# Side-chain changes in a nanobody modelled against an actinomycete enzyme

The target was a catechol 2,3-dioxygenase-like lactoylglutathione lyase family enzyme from Actinomycetes.

Target sequence: MQVTGITANLSVPDIGAARDFYVDYLGLSVEAFNMGWVARYQSPDGQAVVQLVTRDATAPQDSVISIHVGDDIDEAYEEAKKRGFEIVHPLTTEAWGLRRFFVRAPDGNLINVTSHKDA

Starting nanobody, numbered sequentially along the chain: EVQLQASGGGLVQAGGSLRLSCAASGRTDNLAAVAWFRQAPGKEREFVTAIFLLSGSTSYTDSVKGRFTISRDNAKNTVYLEMNSLKPEDTAVYYCATQYFNWNFNFRNEKDYKYWGQGTQVTVSS

The two are predicted to dock like this:
């Protein structure tokens, strides 16, 4: 498994209300997407990225980070099961096109492992 | 696959204006963003500006902020770059680029754009 990116998932009660802090104060002004329950904001130079999440749409719990991997996500999922890690959300291709699973780290942190296939 | 055609370049005196167009054809649904990059002679290609096609969010490199404006016309599958107050240092070949939406895409990373138009030359004389 090669991790190609990590994004923080920040739990907020309301994404619109959170914009005063994350967009106006912190300057994360570039909205890459907003799906209602999750939105991604970036700094203008693209180097800082966060996601604001109200409640994950399909998973039973919110994750603290999203880990981006390539085409090897199926192998990563099988390895996680082989090692006995707790799978909190099974490997799923979500309705919005993201392929992902949630694994709980031994320290208790919930990790969203994600992949997106090109067309 | 999407195909891009950049146009609108030319020769202009300093202080002048140009409008570049980036027309998309082929499969144009689900594009994340369109960006303009430029390459001056002897220099590396650099990011100029981008627009996210769903949100409309834009970003500009510092040297063009306030002078350049990126916009879109979704009905025509075309992105425009209005360049005002042009300076000799804006002289470059300008490229438009795009990528289909994916969750790993970072709009500032040249390597994240898979589809590129041919360049269009902008020359600004003093």

All the structures and binding outcomes that follow came from computation, and none was measured.

## Phe101Met/Trp103Pro

We began in the nanobody's CDR3, where Phe101 lay against the target's Phe33 and made a backbone hydrogen bond to His116. Trp103 touched the target's Phe33, Met35, Trp96 and Leu98, with a backbone bond to Arg40. Predicted affinity fell sharply, and no reliable pose emerged. Removing both aromatic rings probably left too little to cover this hydrophobic patch.

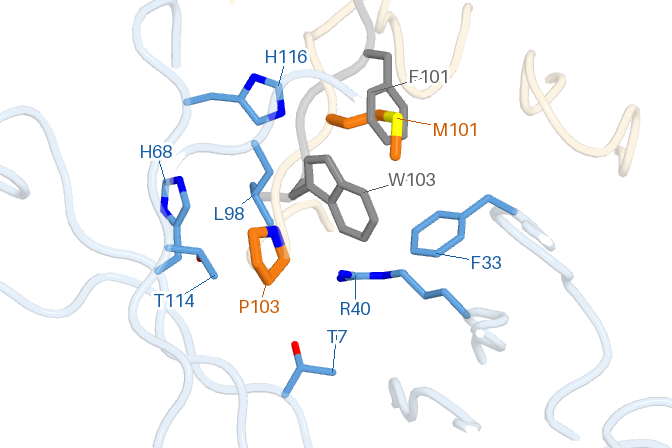
Trp103Pro and Phe101Met near target Phe33, Arg40, Leu98 and His116, with old side chains gray, new ones orange and target residues blue. In every panel, a dashed line is a polar contact in that particular model; the text follows the consensus of the predictions, so the two can differ.

## Phe52Ser/Trp103Phe

Phe52, in CDR2, rested on the target's Val30 and Ala32, and Trp103 covered the patch around Phe33. With both made smaller, the modelled interface deteriorated severely. The nanobody could not be placed with confidence, perhaps because two nonpolar contacts shrank at once.

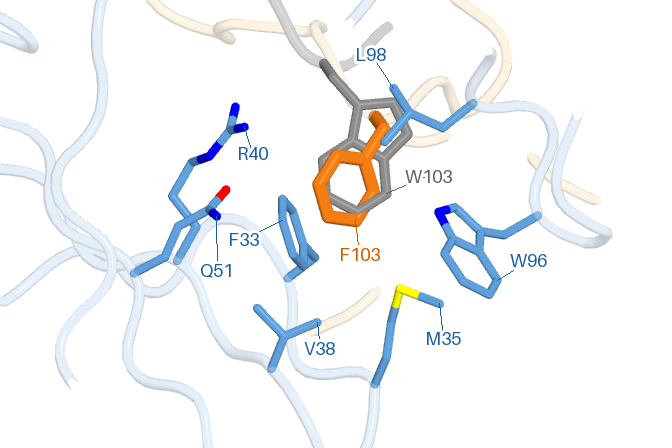
Trp103Phe beside target Phe33, Met35, Trp96 and Leu98.

## Leu54Met/Phe101Met

Leu54 in CDR2 had no lasting target contact, while Phe101 touched the target's Phe33 and His116. This variant was predicted to bind more weakly. Met54 reached the target's Phe33 and Met35, but Met101 kept only Phe33, and despite new polar contacts elsewhere, those to target Gly46 loosened. A flexible chain may have been a poor substitute for the ring at 101.

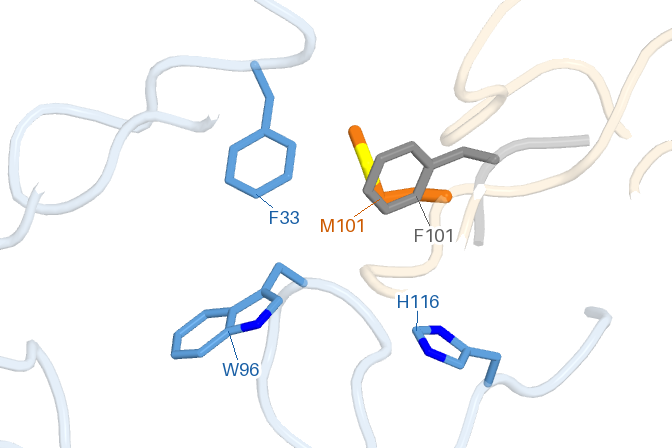
Phe101Met with target Phe33, Trp96 and His116.

## Gln99Gly/Phe101Leu

Here Phe101 gave up its ring against the target's Phe33, and Gln99, which only grazed target Asp118, became glycine. Predicted affinity decreased steeply, leaving no dependable pose. Leucine lacks a flat aromatic face, and glycine may have loosened CDR3.

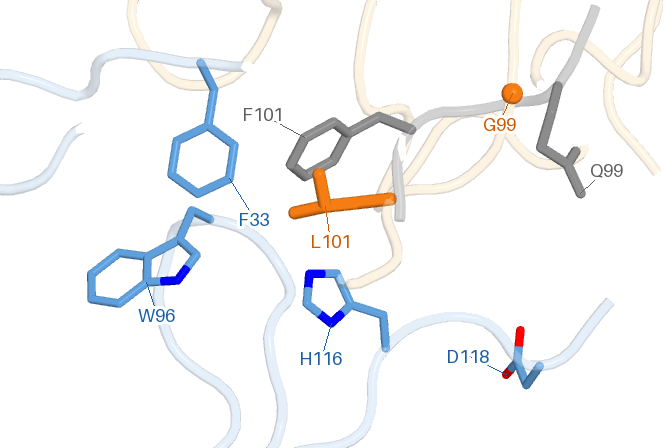
Phe101Leu and Gln99Gly near target Phe33, His116 and Asp118.

## Ser55Leu/Asn106His

Both original residues hydrogen-bonded to the target's backbone, Ser55 at Glu31 and Asn106 at Gly46. Replacing them was predicted to diminish binding greatly, and the pose became uncertain. Leucine's side chain cannot form such a bond, and histidine may have fitted poorly.

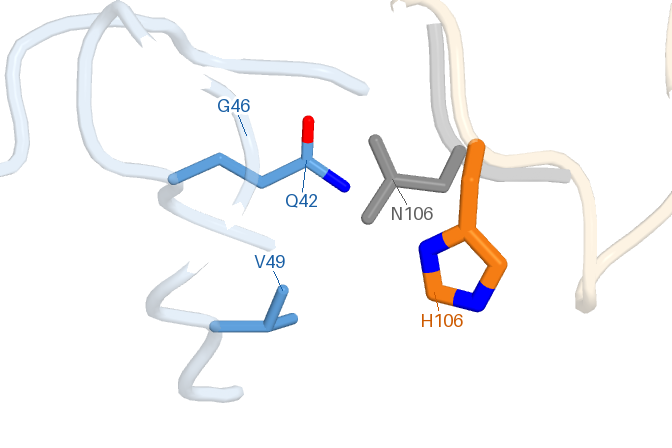
Asn106His beside target Gln42, Gly46 and Val49.

## Ser59Arg/Phe105Trp

Ser59 in CDR2 bonded to the backbone of target Pro44, and Phe105 in CDR3 just brushed target Arg40. When both grew, predicted affinity fell a long way. No trustworthy pose remained, though a long arginine could plausibly have crowded the serine's site. After this variant, the parent sequence was still the starting nanobody.

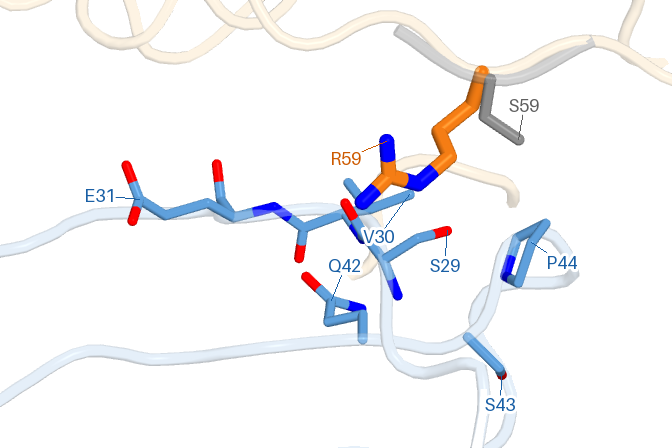
Ser59Arg, overlaid on the parent's pose, near target Val30, Gln42 and Pro44.

## Trp103Pro/Asn104Trp

Trp103 covered the target's hydrophobic patch, while Asn104 touched and hydrogen-bonded to target His68. The modelled interface improved, and this variant became the parent sequence.

Pro103 touched the target's Phe33, Leu98 and His116 and kept the backbone bond to Arg40. Trp104 spread across target Gly5, Ile6, Thr7, Arg40, Ser66, Ile67 and His68, and hydrogen-bonded to Thr114. Its broad indole, which also carries a hydrogen-bond donor, seemed to suit this partly polar strand surface. That may have outweighed losing the old tryptophan and the bond from Asn106 to target Gly46. Proline had fared badly alongside Met101, so its value apparently depended on its neighbours.

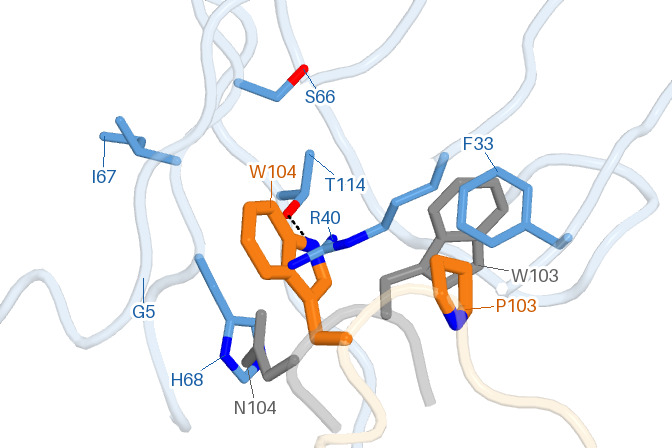
Trp103Pro and Asn104Trp among target Gly5, Phe33, Arg40, His68 and Thr114.

## Tyr100Trp/Asn102Gln

In the new parent sequence, Tyr100 made no persistent target contact, and Asn102 touched and hydrogen-bonded to target His116. The variant was predicted to bind far more weakly. Trp100 now met His116, Gln102 merely skimmed target Arg40, and the pose shifted, costing contacts at the target's Val30, Phe33 and Pro44. The larger residues may have pushed the loop out of position.

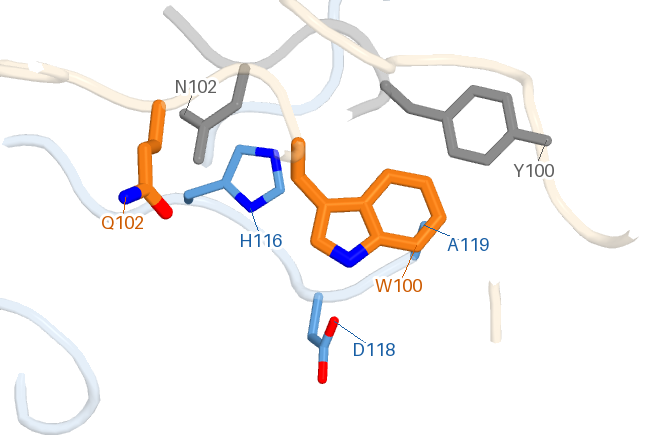
Asn102Gln and Tyr100Trp near target His116, Asp118 and Ala119.

## Ser59Leu/Pro103Ile

Ser59 held its bond to target Pro44, and Pro103 sat against the target's Phe33, Leu98 and His116. Predicted affinity decreased drastically, without a credible pose. Leucine removed the bonding hydroxyl, and isoleucine may have relaxed a loop shape that supported Trp104.

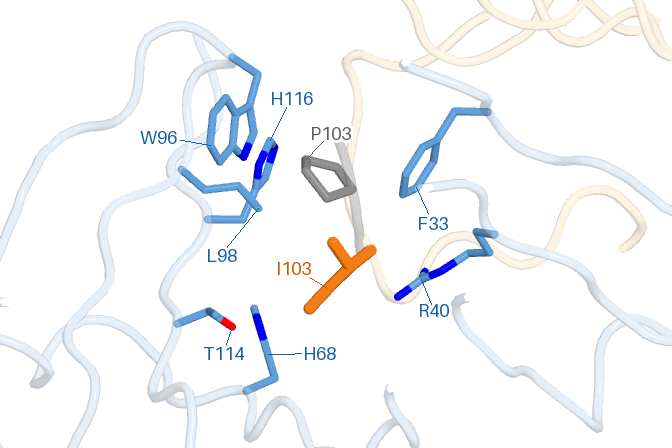
Pro103Ile with target Phe33, Arg40, Leu98 and His116.

## Ser57Gln/Trp104Ile

Ser57 touched target Val30 and bonded to the backbone of Glu31, while Trp104 spanned the strands around target His68. Changing both made the modelled interface deteriorate badly, and no convincing pose was found. Isoleucine offers neither the indole's breadth nor its donor, and glutamine may have been too long.

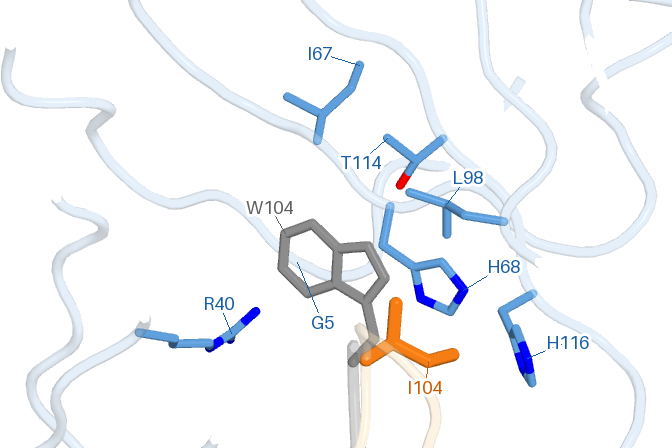
Trp104Ile, overlaid on the parent's pose, near target Gly5, Ile67, His68 and Thr114.

## Ser55Asn/Tyr115Val

Ser55 lay against target Glu31 and bonded to its backbone, whereas Tyr115 in CDR3 scarcely reached target Ala119. Predicted affinity fell heavily, and the placement was unreliable. Asparagine may have put its polar group at the wrong distance, or the tyrosine may have supported CDR3 from within.

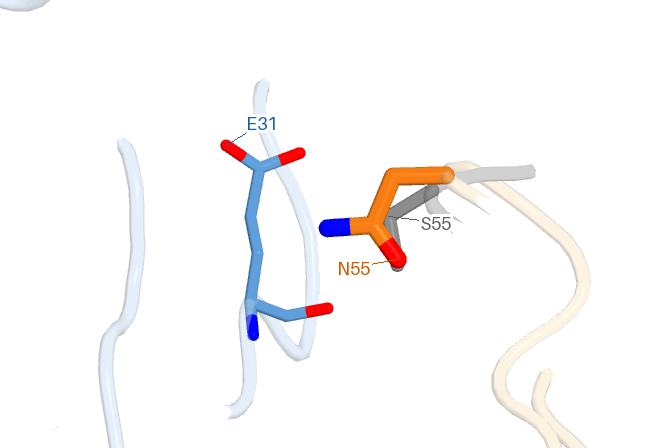
Ser55Asn, overlaid on the parent's pose, beside target Glu31.

## Phe101Tyr/Tyr115Lys

Phe101 now rested on the target's Phe33 and Met35, and Tyr115 remained at the fringe near target Ala119. The pair was predicted to diminish binding severely, with no settled pose. An added hydroxyl at 101 might be costly in nonpolar surroundings, although the lysine could equally have been responsible.

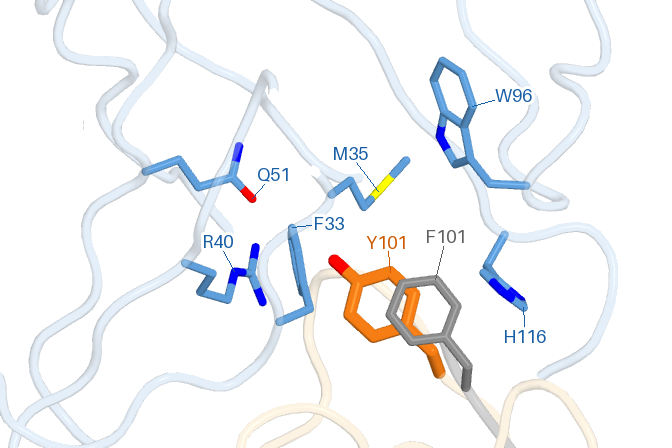
Phe101Tyr among target Phe33, Met35 and Trp96.

## Leu54Met/Ser55Thr

Back in CDR2, Leu54 lacked a stable target contact and Ser55 bonded to the backbone of target Glu31. Predicted affinity rose, and both changes were carried into the parent sequence.

Met54 lay on the target's Phe33 and Asn34. Thr55 kept the backbone bond and also touched Phe33. Ser57 gained contact with target Glu31, while Pro103 lost target His116. Unlike leucine or asparagine, threonine retains serine's short hydroxyl, so it probably added packing without disturbing the bond. Met54 had also appeared in a variant with lower predicted affinity, and neither change could be credited alone.

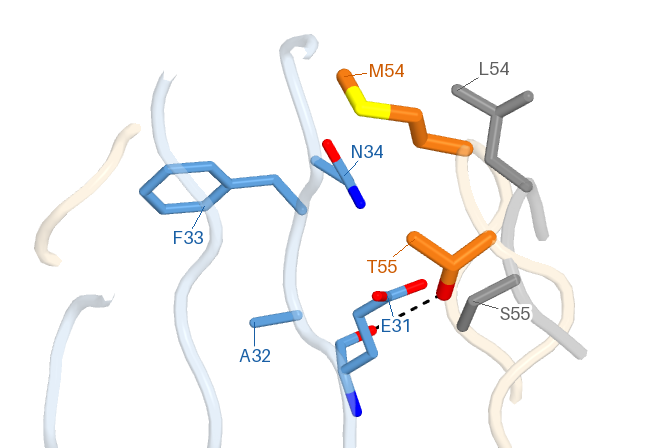
Ser55Thr and Leu54Met along target Glu31, Ala32, Phe33 and Asn34.

## Phe101Met/Lys114Arg

Phe101 still touched the target's Phe33 and Met35, and the nanobody's Lys114 hardly met target Ala119. This variant was predicted to bind more weakly. Arg114 stayed just as peripheral, while Met101 kept Phe33 and gained a backbone bond to target His116 but lost Met35. Reduced hydrophobic coverage at 101 was the likelier cause.

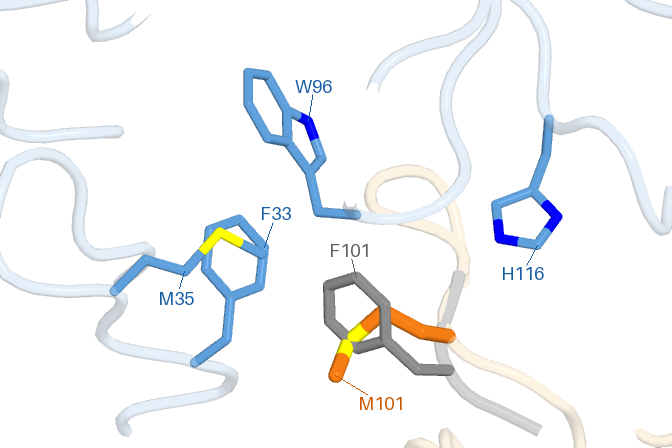
Phe101Met beside target Phe33, Met35 and His116.

## Met54Phe/Phe101Tyr

Both original residues contacted target Phe33, with Met54 also on Asn34 and Phe101 also on Met35. A large decrease in predicted affinity followed, and the pose could not be trusted. A rigid ring at 54 may have crowded the site, and tyrosine again brought a polar group to the hydrophobic patch.

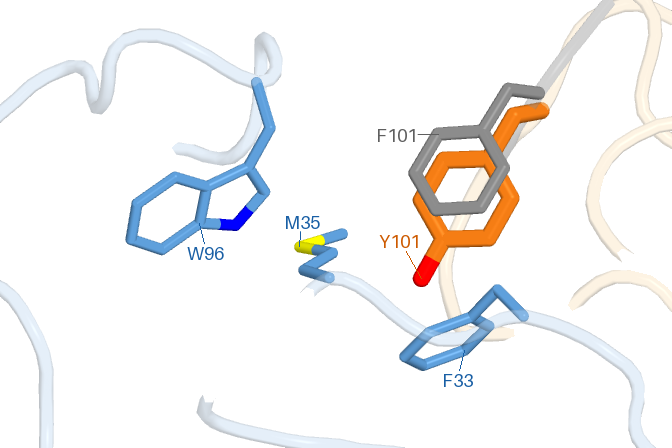
Phe101Tyr, overlaid on the parent's pose, near target Phe33, Met35 and Trp96.

## Ser59Arg/Arg108Gly

Ser59 and Arg108 both hydrogen-bonded to the backbone of target Pro44, and Arg108 also leaned on Asp45. The modelled interface deteriorated sharply, with no well-defined pose. The changes probably undid both attachments to this target loop.

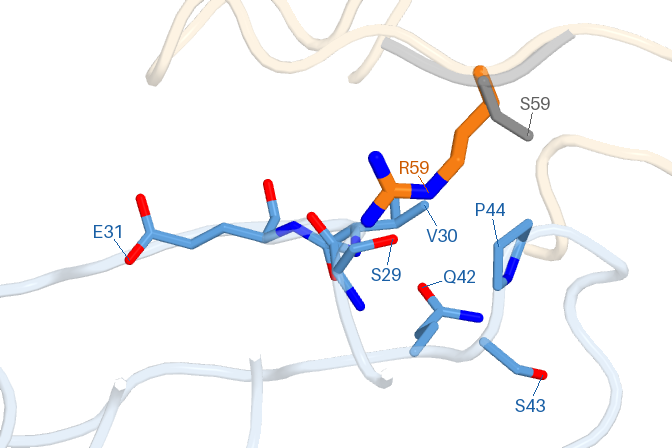
Ser59Arg, overlaid on the parent's pose, beside target Gln42, Ser43 and Pro44.

## Phe101Val/Asn102Phe

Phe101 covered the target's Phe33 and Met35, and Asn102 touched target His116. Predicted affinity fell steeply. Val101 only grazed His116, and Phe102 found no consistent partner. Pro103 also lost target Phe33, and Trp104 lost target Ile67 and the bond to Thr114, suggesting that these residues helped seat the whole loop.

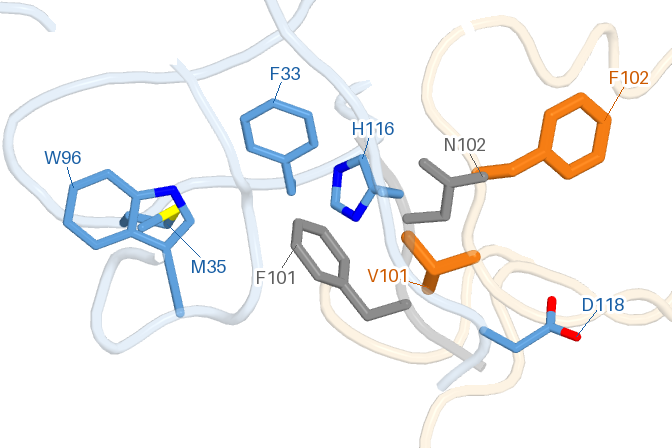
Phe101Val and Asn102Phe near target Phe33, Met35 and His116.

## Leu54Met/Ser55Thr/Trp103Pro/Asn104Trp

The best design carried these four changes. It had a confidently modelled interface and was predicted to bind far more tightly than the starting nanobody.

Final sequence: EVQLQASGGGLVQAGGSLRLSCAASGRTDNLAAVAWFRQAPGKEREFVTAIFLMTGSTSYTDSVKGRFTISRDNAKNTVYLEMNSLKPEDTAVYYCATQYFNPWFNFRNEKDYKYWGQGTQVTVSS

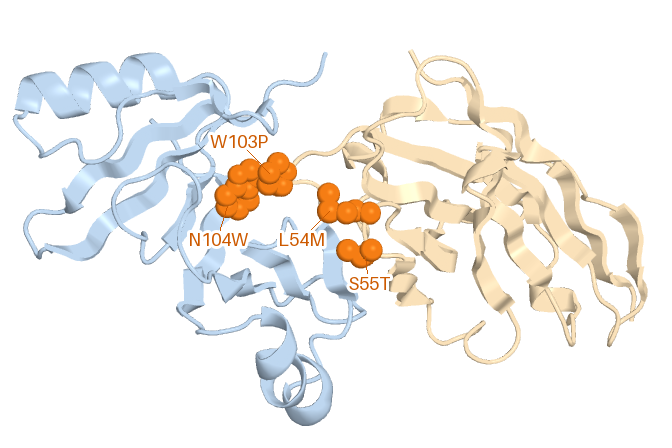
The whole final complex, with the target pale blue, the nanobody pale orange and the changed side chains as orange spheres.

So what did this target want? Because changes always came in pairs, the preference at any one position remained an inference.

In CDR3, the predictions favored a broad tryptophan at 104 across the target's strands near His68 and Thr114, paired with a compact proline at 103. They favored phenylalanine at 101 against target Phe33 and Met35, and asparagine at 102 beside target His116. Phe107 on target Val30, Gln42 and Gly46 was part of the interface too, but was never varied.

In CDR2, they favored nonpolar packing from Phe52 and a flexible Met54, with short hydroxyl side chains at 55, 57 and 59 to meet the target's backbone at Ser29, Glu31 and Pro44. Arg108 from CDR3 shared the hold on Pro44.

The changes to avoid, as far as the predictions showed, were long or bulky residues at those hydroxyl positions, larger residues at 102, loss of the indole at 104, and replacement of Phe101, since every variant that altered it had lower predicted affinity.